# Changing a nanobody against a Theileria orientalis proteasome regulatory protein

The binder covers two helices and the loop between them on a proteasome regulatory protein from Theileria orientalis, possibly a single domain of it. This surface mixes hydrophobic side chains with acidic and basic ones. The binder is a nanobody (VHH), which reaches it mainly through its CDR2 and CDR3 loops.

Target sequence: MAEILELDKKRKNIELEMEALIDYLHSDECKNVGLKGALVDNEEFPRDDIDIYAVRKARGRVTCLKNDYDKLTEEIERKLHELHSEYRKNNAV

Starting nanobody: QVQLQESGGGLEQAGDSLRLSCAASGLTLSGYVMGWFRQAPGKEREFVAYIRTRNGITYYTNSVKGRFTISRDNAKNTVYLQMNSLKPEDTAVYYCARASLVVNLDGESGETYWGQGTQVTVSS

The predicted pose of the binder on its target:
């Protein structure tokens, strides 16, 4: 139980970091470019109205954090299944 | 059966207001990220707004900022889109979506639940 609570705390912290990065990507500084907005203008030159390197770094970090979030989710679900299986064995028959 | 159901679409004149509703059956909306998207004929589906129901934080695409308001009523398990100062460019089918994370609202994740859509038509 305590191990599952620790993993959930890590997962919550990951979610908070993703939220902050997404808030940055939707800020006025980033011109609301978000996760999928274009980083080039109509002539396919890099935009100069936002910091495209910072945006790409933030987007990459969100991808990494999403992967970590999913791994923690799988681990938590596995441990919950183990805990439920142990309870069933100890109380069956 | 898990479903999101949009309602409130219709035919409006430019400058009018309209309120869309998204109600869920078999799904809780509280604690999730809820979004509105729209798709005009011959165009890709585009993001309109989202709300993090946990804390009420909202985001809007630039073309609707100041005109549209997304809101929630957790007790009614419903999310709304208040659409003011409608323009012909707002003509589209409007879709409601639910996801665990904002990153999943891009429409590519299998974790996102979508409604059937409601038509909004704005004439000049």
């Amino acid at each position: 139980m305590a191990e599952i609570l620790e993993l959930d705390k890590k997962r919550k912290n990951i979610e908070l970091e993703m939220e902050a990065l997404i808030d940055y990507l939707h800020s006025d500084e980033c011109k609301n470019v978000g996760l999928k907005g274009a980083l080039v203008d109509n002539e396919e030159f890099p935009r100069d109205d936002i910091d495209i390197y910072a945006v790409r770094k933030a987007r990459g970090r969100v991808t990494c954090l999403k992967n970590d979030y999913d791994k923690l989710t799988e681990e938590i679900e596995r441990k919950l299944h183990e805990l439920h299986s142990e309870y069933r064995k100890n109380n069956a028959v | 059966q898990v479903q999101l159901q949009e309602s409130g679409g219709g035919l409006e004149q430019a400058g009018d207001s309209l309120r869309l509703s998204c109600a869920a059956s078999g799904l809780t909306l509280s604690g999730y990220v809820m979004g509105w998207f729209r798709q005009a004929p011959g165009k890709e589906r585009e993001f309109v707004a989202y709300i993090r129901t946990r804390n009420g934080i909202t985001y809007y695409t630039n073309s609707v900022k100041g005109r549209f308001t997304i809101s929630r009523d957790n007790a009614k398990n419903t999310v709304y889109l208040q659409m003011n100062s409608l323009k012909p460019e707002d003509t589209a089918v409007y879709y409601c979506a639910r996801a665990s994370l904002v990153v999943n609202l891009d429409g590519e994740s299998g974790e996102t639940y979508w409604g059937q859509g409601t038509q909004v038509t704005v004439s000049s």

All structures here are computed, and their effects on binding are predictions that no experiment has checked. Residues are numbered sequentially along each chain, without an antibody numbering scheme. Each step changes the reference, meaning the best design so far, and is compared with it.

## Step 1: Y50S and V103A

The binder's Y50, in CDR2, rests against target H26, while V103 in CDR3 touches target L35, V62 and K66. Shortening both brings a large predicted loss, and the variant has no reliable placement on the target. Removing this much packing surface could leave gaps, though either change might be responsible.

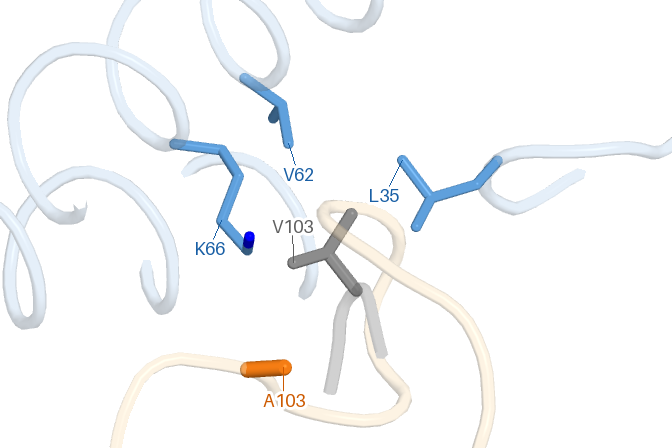
V103A near target L35, V62 and K66, with the variant overlaid on the earlier pose, the old side chain gray, the new one orange and target residues blue. Here and below, any dashes link polar atoms that lie close in one sampled model; only those that persist from model to model count as bonds in the text.

## Step 2: R52N and R54T

In CDR2, R52 lies against target E19 and forms a salt bridge with D23. R54 pairs with target E19 but also sits near the like-charged K12. The predicted loss is large, and the binding pose becomes uncertain. Short, neutral side chains probably cannot replace arginine's reach and charge at this acidic patch.

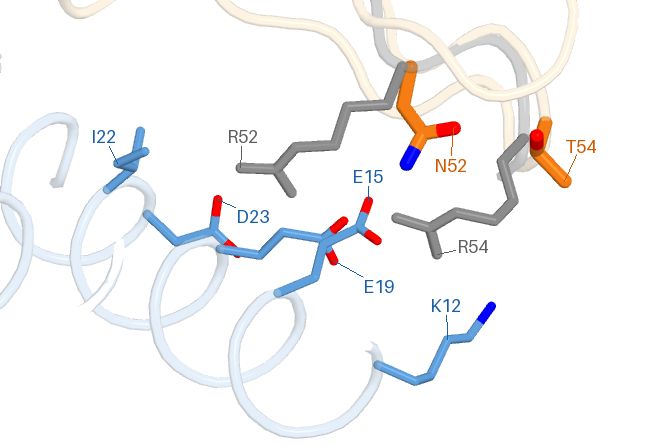
R52N and R54T overlaid on the earlier pose, near target K12, E19 and D23.

## Step 3: R54G, L101R and V103T

R54 bridges to target E19. In CDR3, L101 nestles among target E15, M18, K66 and Y69, and V103 meets L35, V62 and K66. Together the changes cause a large predicted loss, with no dependable pose. Plausibly, the variant suffers both from losing a salt bridge and from putting charged or polar groups where hydrocarbon had packed.

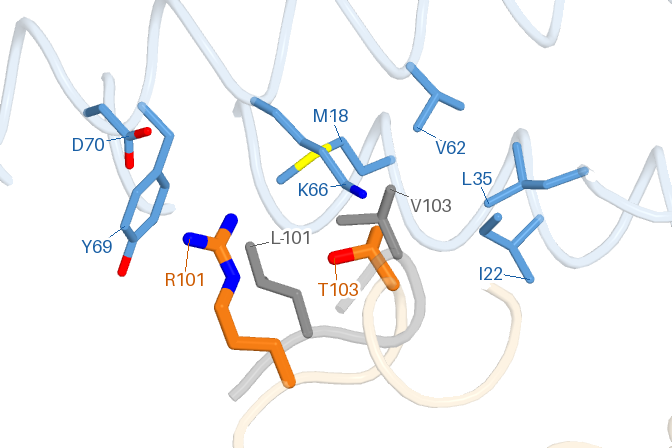
L101R and V103T among target M18, L35, V62, K66 and Y69.

## Step 4: R52T and R54L

The arginines that pair with target D23 and E19 become threonine and leucine. A large predicted loss follows, and the model cannot settle on a placement. As in step 2, both positive charges are gone, and a hydrophobic residue at 54 apparently does not compensate.

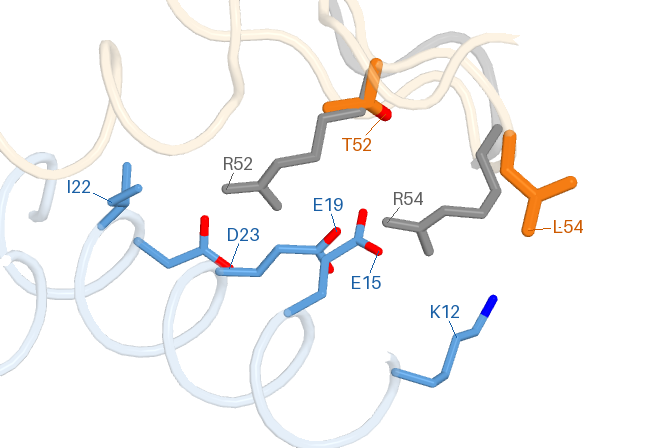
R52T and R54L overlaid on the earlier pose, beside target E19 and D23.

## Step 5: N104D, G107Q and E111R

All three positions are in CDR3. N104 grazes target K66, G107 has no consistent contact, and E111 lies near the similarly negative target D70. This combination gives a predicted gain and becomes the reference.

D104 now forms a salt bridge with target K66, and R111 forms one with E77. Q107 brushes target K36, and the binder's D106 gains a backbone hydrogen bond to that residue. Better charge matching is the likely reason, although the individual contributions cannot be separated.

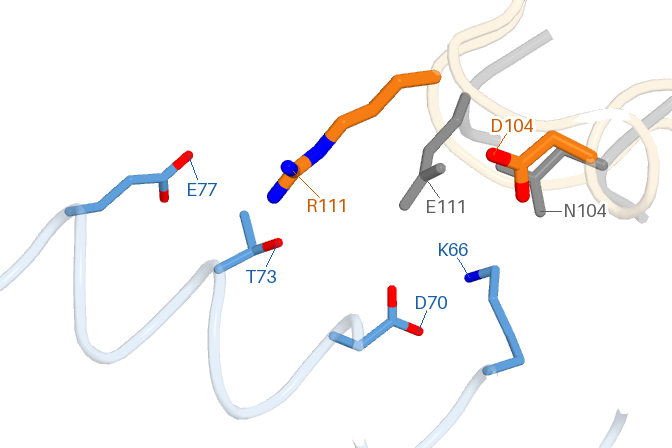
N104D and E111R with target K66, D70 and E77.

## Step 6: I57V, V102P and Q107P

I57 in CDR2 lightly touches target D23, V102 in CDR3 rests on I22, and Q107 just reaches K36. Predicted binding is essentially unchanged, so the reference stays.

V57 and P102 preserve the old contacts, while P107 makes no lasting one. The binder's D106 trades its backbone hydrogen bond to target K36 for a salt bridge and loses its packing with L35; framework N62 loses packing with target N32. Proline seems acceptable at 102, perhaps because it is compact and nonpolar like valine.

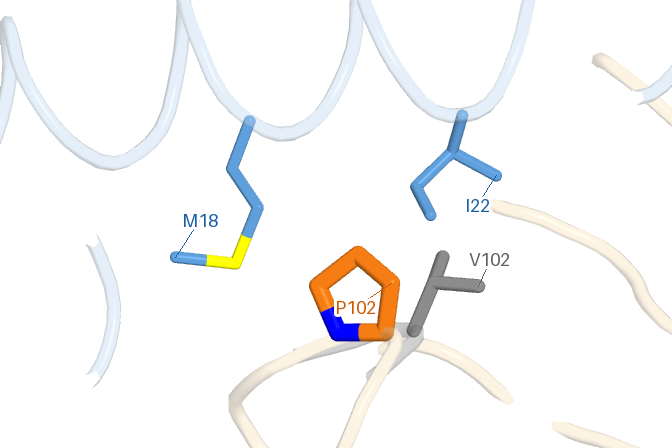
V102P beside target M18 and I22.

## Step 7: D106L and T112V

D106 in CDR3 lies against target L35 and hydrogen-bonds through the backbone to K36. T112, in the same loop, makes no regular contact. The result is a predicted gain, and both changes are carried forward.

L106 keeps both interactions, and the binder's Q107 now also packs against target L35. Leucine probably makes a better neighbour for L35 than a charged aspartate does, and a backbone bond needs no particular side chain. V112 stays off the target, but an indirect contribution remains possible.

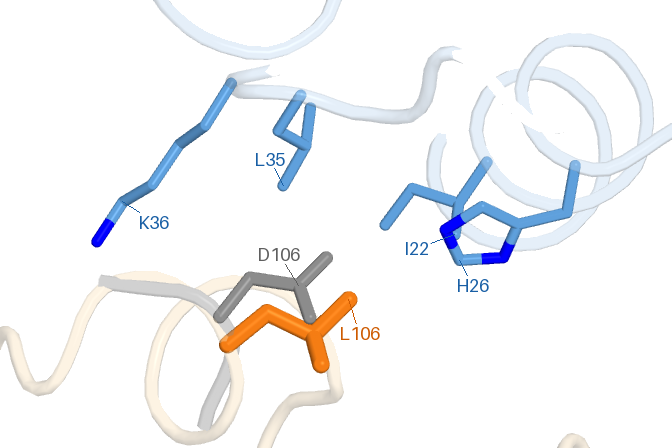
D106L near target I22, H26, L35 and K36.

## Step 8: R54F and L101N

R54 supplies a salt bridge to target E19, and L101 sits among E15, M18, K66 and Y69. Replacing them produces a large predicted loss and leaves the pose unresolved. The chemistry may be mismatched at both sites, with an uncharged ring facing an acid and a polar amide facing methionine and tyrosine.

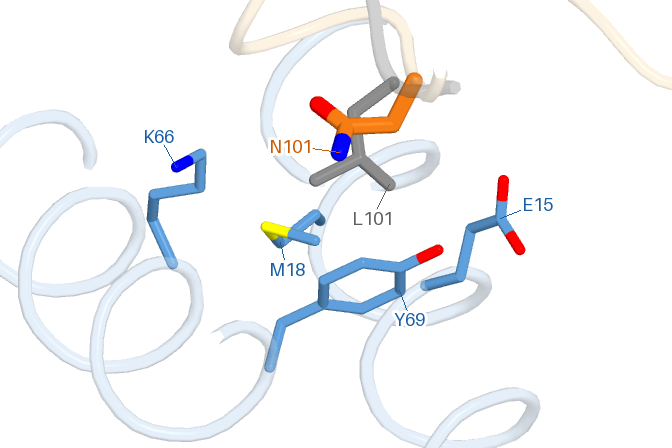
L101N among target E15, M18, K66 and Y69.

## Step 9: L101E and L106D

Two binder leucines become acids: L101, in the site around target M18 and Y69, and L106, beside L35 and K36. The model predicts a large loss and finds no convincing pose. Aspartate at 106 was compatible with the earlier pose, so suspicion falls mainly on E101, which would put a negative charge in a partly hydrophobic site beside target E15.

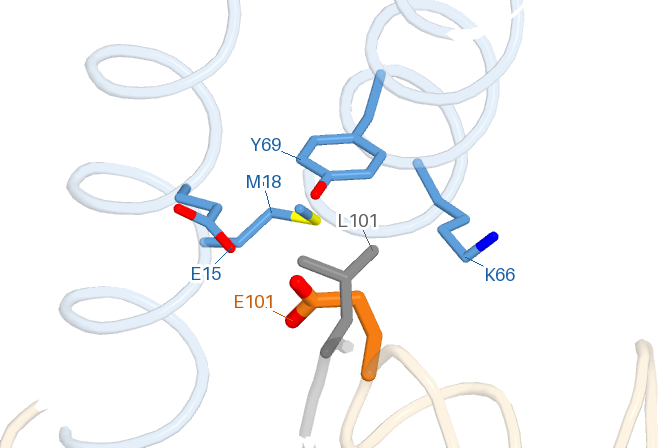
L101E with target E15, M18, K66 and Y69.

## Step 10: R54K and D104A

Both original residues form salt bridges, R54 with target E19 and D104 with K66. Here the predicted loss is large, with no trustworthy placement. Alanine cannot pair with K66, and lysine, although positive, may not reproduce arginine's hydrogen-bond geometry. Either could account for the result.

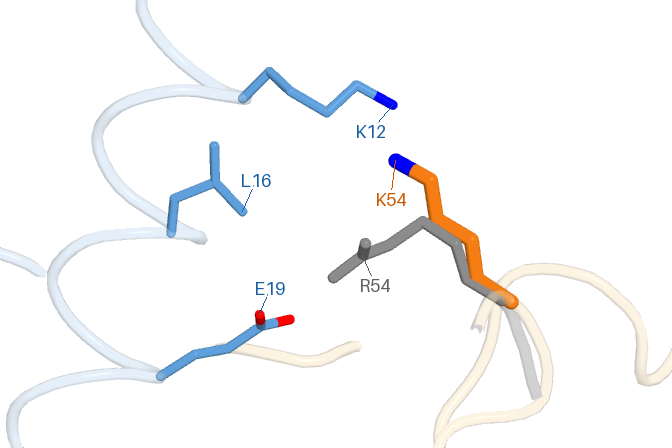
R54K overlaid on the earlier pose, near target K12, L16 and E19.

## Step 11: Y32N and D104N

The binder's Y32, in CDR1, has no stable contact, while D104 pairs with target K66. The outcome is a predicted loss.

Binder N32 gains a hydrogen bond to target E15, but N104 only skims K66, and the binder's L101 loses its packing there too. Because asparagine is nearly the same shape as aspartate, this suggests that charge matters at 104, though the CDR1 change may share the cost.

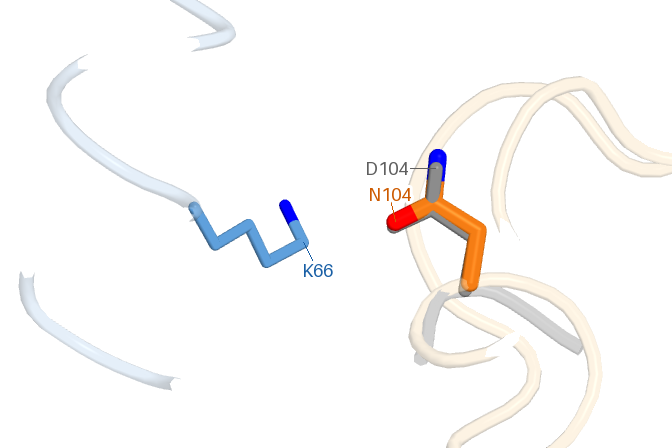
D104N beside target K66.

## Step 12: R54Y and L101V

R54 is paired with target E19, and L101 contacts E15, M18, K66 and Y69. These changes lead to a predicted loss.

Y54 packs against E19 and hydrogen-bonds to it in place of the salt bridge. V101 retains E15 and Y69 but misses M18 and K66. The binder's V103 and L106 pick up target I22, while V103 leaves L35. Valine appears to preserve the nonpolar character of position 101 without filling the site as well.

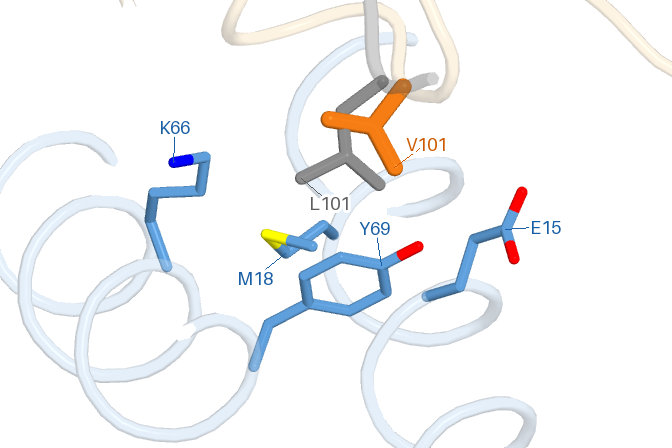
L101V among target E15, M18, K66 and Y69.

## Step 13: D104T and L106F

D104 bridges to target K66, and L106 meets L35 and the backbone-bonded K36. A large loss is predicted, and the pose is no longer well defined. Threonine gives up the charge pair while phenylalanine adds bulk by the target loop, and either might unsettle CDR3.

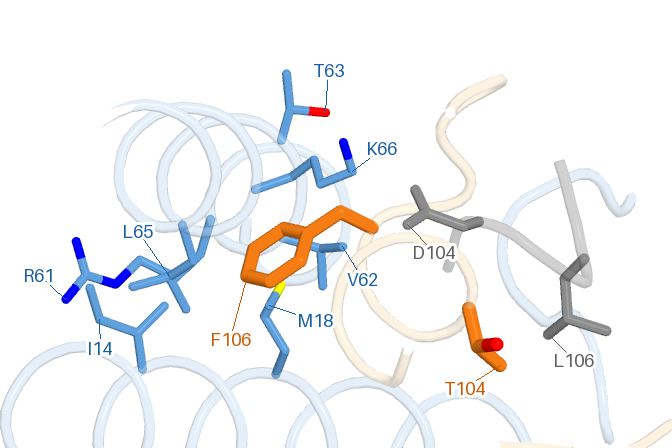
D104T and L106F overlaid on the earlier pose, with target M18, V62 and K66 among the residues drawn.

## Step 14: R54N and D104Y

This step replaces the binder's salt-bridge partners for target E19 and K66. It ends in a large predicted loss, with the nanobody in a different pose.

N54 now hydrogen-bonds to target E15 and touches L16, while Y104 finds no steady partner. The two charge pairs may have helped set the binder's orientation.

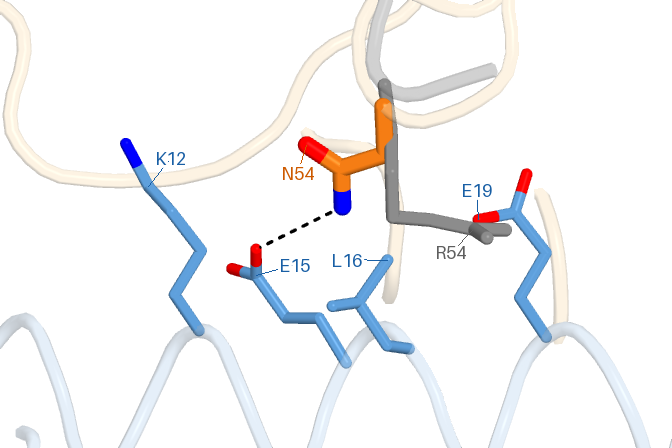
R54N near target E15, L16 and E19, with the old binder overlaid on the new pose.

## Step 15: R52E and L106Y

In the reference, R52 forms salt bridges with both target E19 and D23. L106 contacts L35 and makes a backbone hydrogen bond to K36. The pair of changes yields a large predicted loss.

E52 places a negative charge beside two acids, so repulsion is a likely cause. Y106 packs against L35 and K36 but lacks the backbone bond, and the binder's Q107 loses contact with L35.

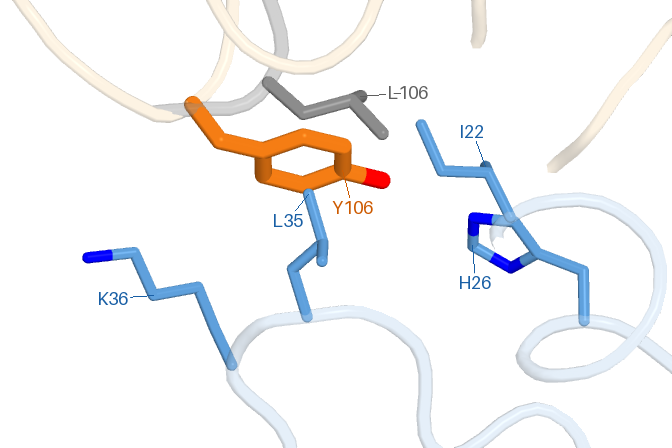
L106Y near target H26, L35 and K36.

## Step 16: Y59A and S100N

Y59 in CDR2 lies against target H26 and N32 and hydrogen-bonds to the latter. S100 in CDR3 grazes target E15. The variant shows a predicted gain and takes over as the reference.

A59 keeps only the H26 contact, and N100 touches E15 as lightly as serine did. The contacts do not explain the gain, but they show that the modelled interface can do without the tyrosine ring.

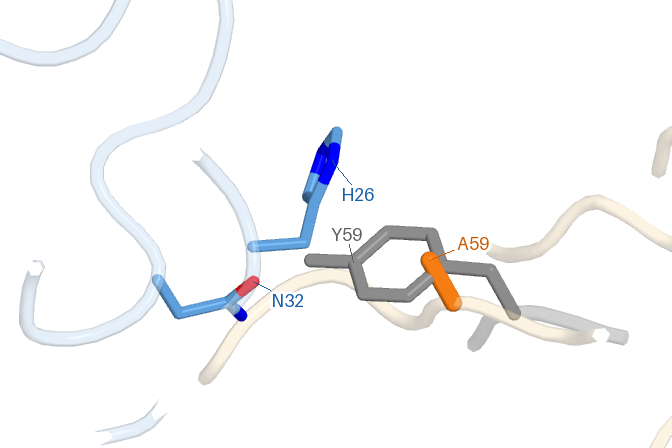
Y59A beside target H26 and N32.

## Step 17: R52Y and L106F

R52 pairs with target E19 and D23, while L106 sits against L35 and bonds to K36 through the backbone. Introducing the two aromatic residues results in a large predicted loss.

Y52 still touches E19, but both salt bridges disappear. F106 packs against L35 and K36 and keeps the backbone bond. Elsewhere, binder Q107 loses its packing with L35 and K36, and S109 its backbone bond to target K66; a new salt bridge between binder K65 and target D28 does not compensate. The lost charge at 52 is a plausible cause, as is disturbance of CDR3 by the ring at 106.

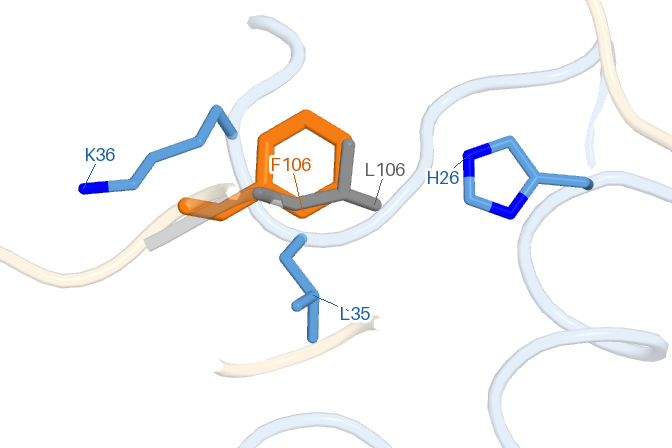
L106F with target H26, L35 and K36.

## Step 18: R52K and V102Y

R52 engages target E19 and D23, and V102 rests against I22. The predicted loss is large, and no pose emerges with confidence. Lysine keeps the charge but may bridge two acids less well than arginine, while tyrosine may be too big for the space beside I22.

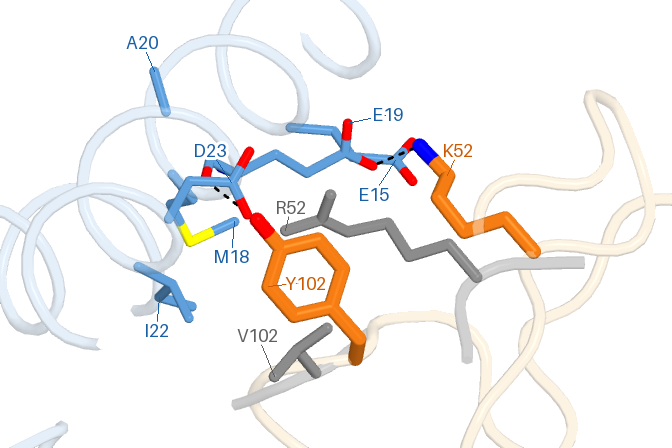
R52K and V102Y near target E19, I22 and D23.

## Step 19: V102F and S109A

V102 contacts target I22, and S109 in CDR3 makes a backbone hydrogen bond to K66. This variant suffers a large predicted loss and cannot be placed reliably. Alanine could in principle keep a backbone bond, so crowding by phenylalanine seems the likelier cause. That fits the results with both tyrosine and the compact proline at 102.

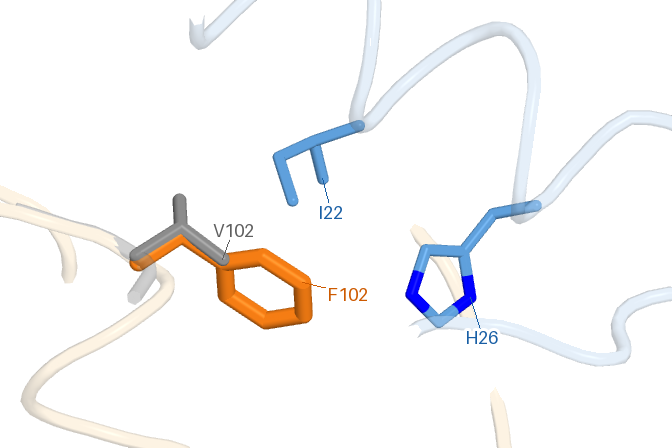
V102F beside target I22 and H26.

## The resulting design

The best design comes from step 16 and carries Y59A, S100N, N104D, D106L, G107Q, E111R and T112V. It shows a large predicted gain over the start, and its interface is modelled with confidence.

Final nanobody: QVQLQESGGGLEQAGDSLRLSCAASGLTLSGYVMGWFRQAPGKEREFVAYIRTRNGITAYTNSVKGRFTISRDNAKNTVYLQMNSLKPEDTAVYYCARANLVVDLLQESGRVYWGQGTQVTVSS

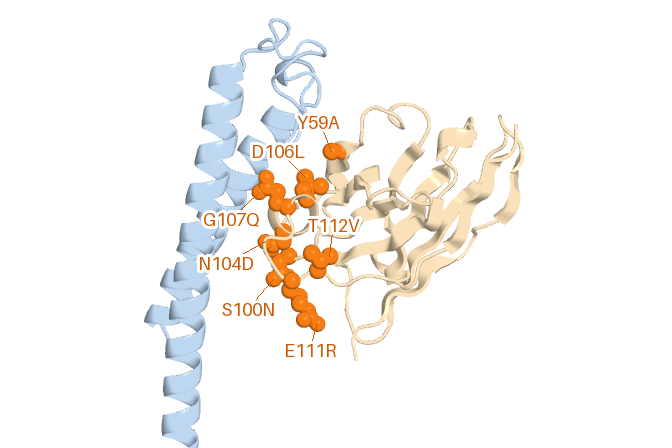
The whole final complex, with the target pale blue, the binder pale orange and side chains that differ from the start as orange spheres.

## What this target wants from a binder

Every step combined changes, so these preferences are inferred from patterns. The predictions favor a compact hydrophobic stretch in CDR3: leucine at 101 against target M18 and Y69, a small nonpolar residue at 102 against I22, valine at 103 against L35 and V62, and leucine at 106 beside L35.

Around it, they favor matched charges, with arginine at 52 for target E19 and D23 and aspartate at 104 for K66. Arginine is also worth keeping at 54, since every variant replacing it had a predicted loss, although neither its salt bridge nor that of R111 is among the final design's main contacts.

Binder Y60 and N62 hydrogen-bond to target N32, Q107 packs against L35 and K36, and backbone bonds join L106 to K36 and S109 to K66. Alanine is enough at 59, beside target H26.

The predictions argue against polar or charged residues at 101, shrinking 101 or 103, aromatic rings at 102 or 106, and removing the charge at 52 or 104.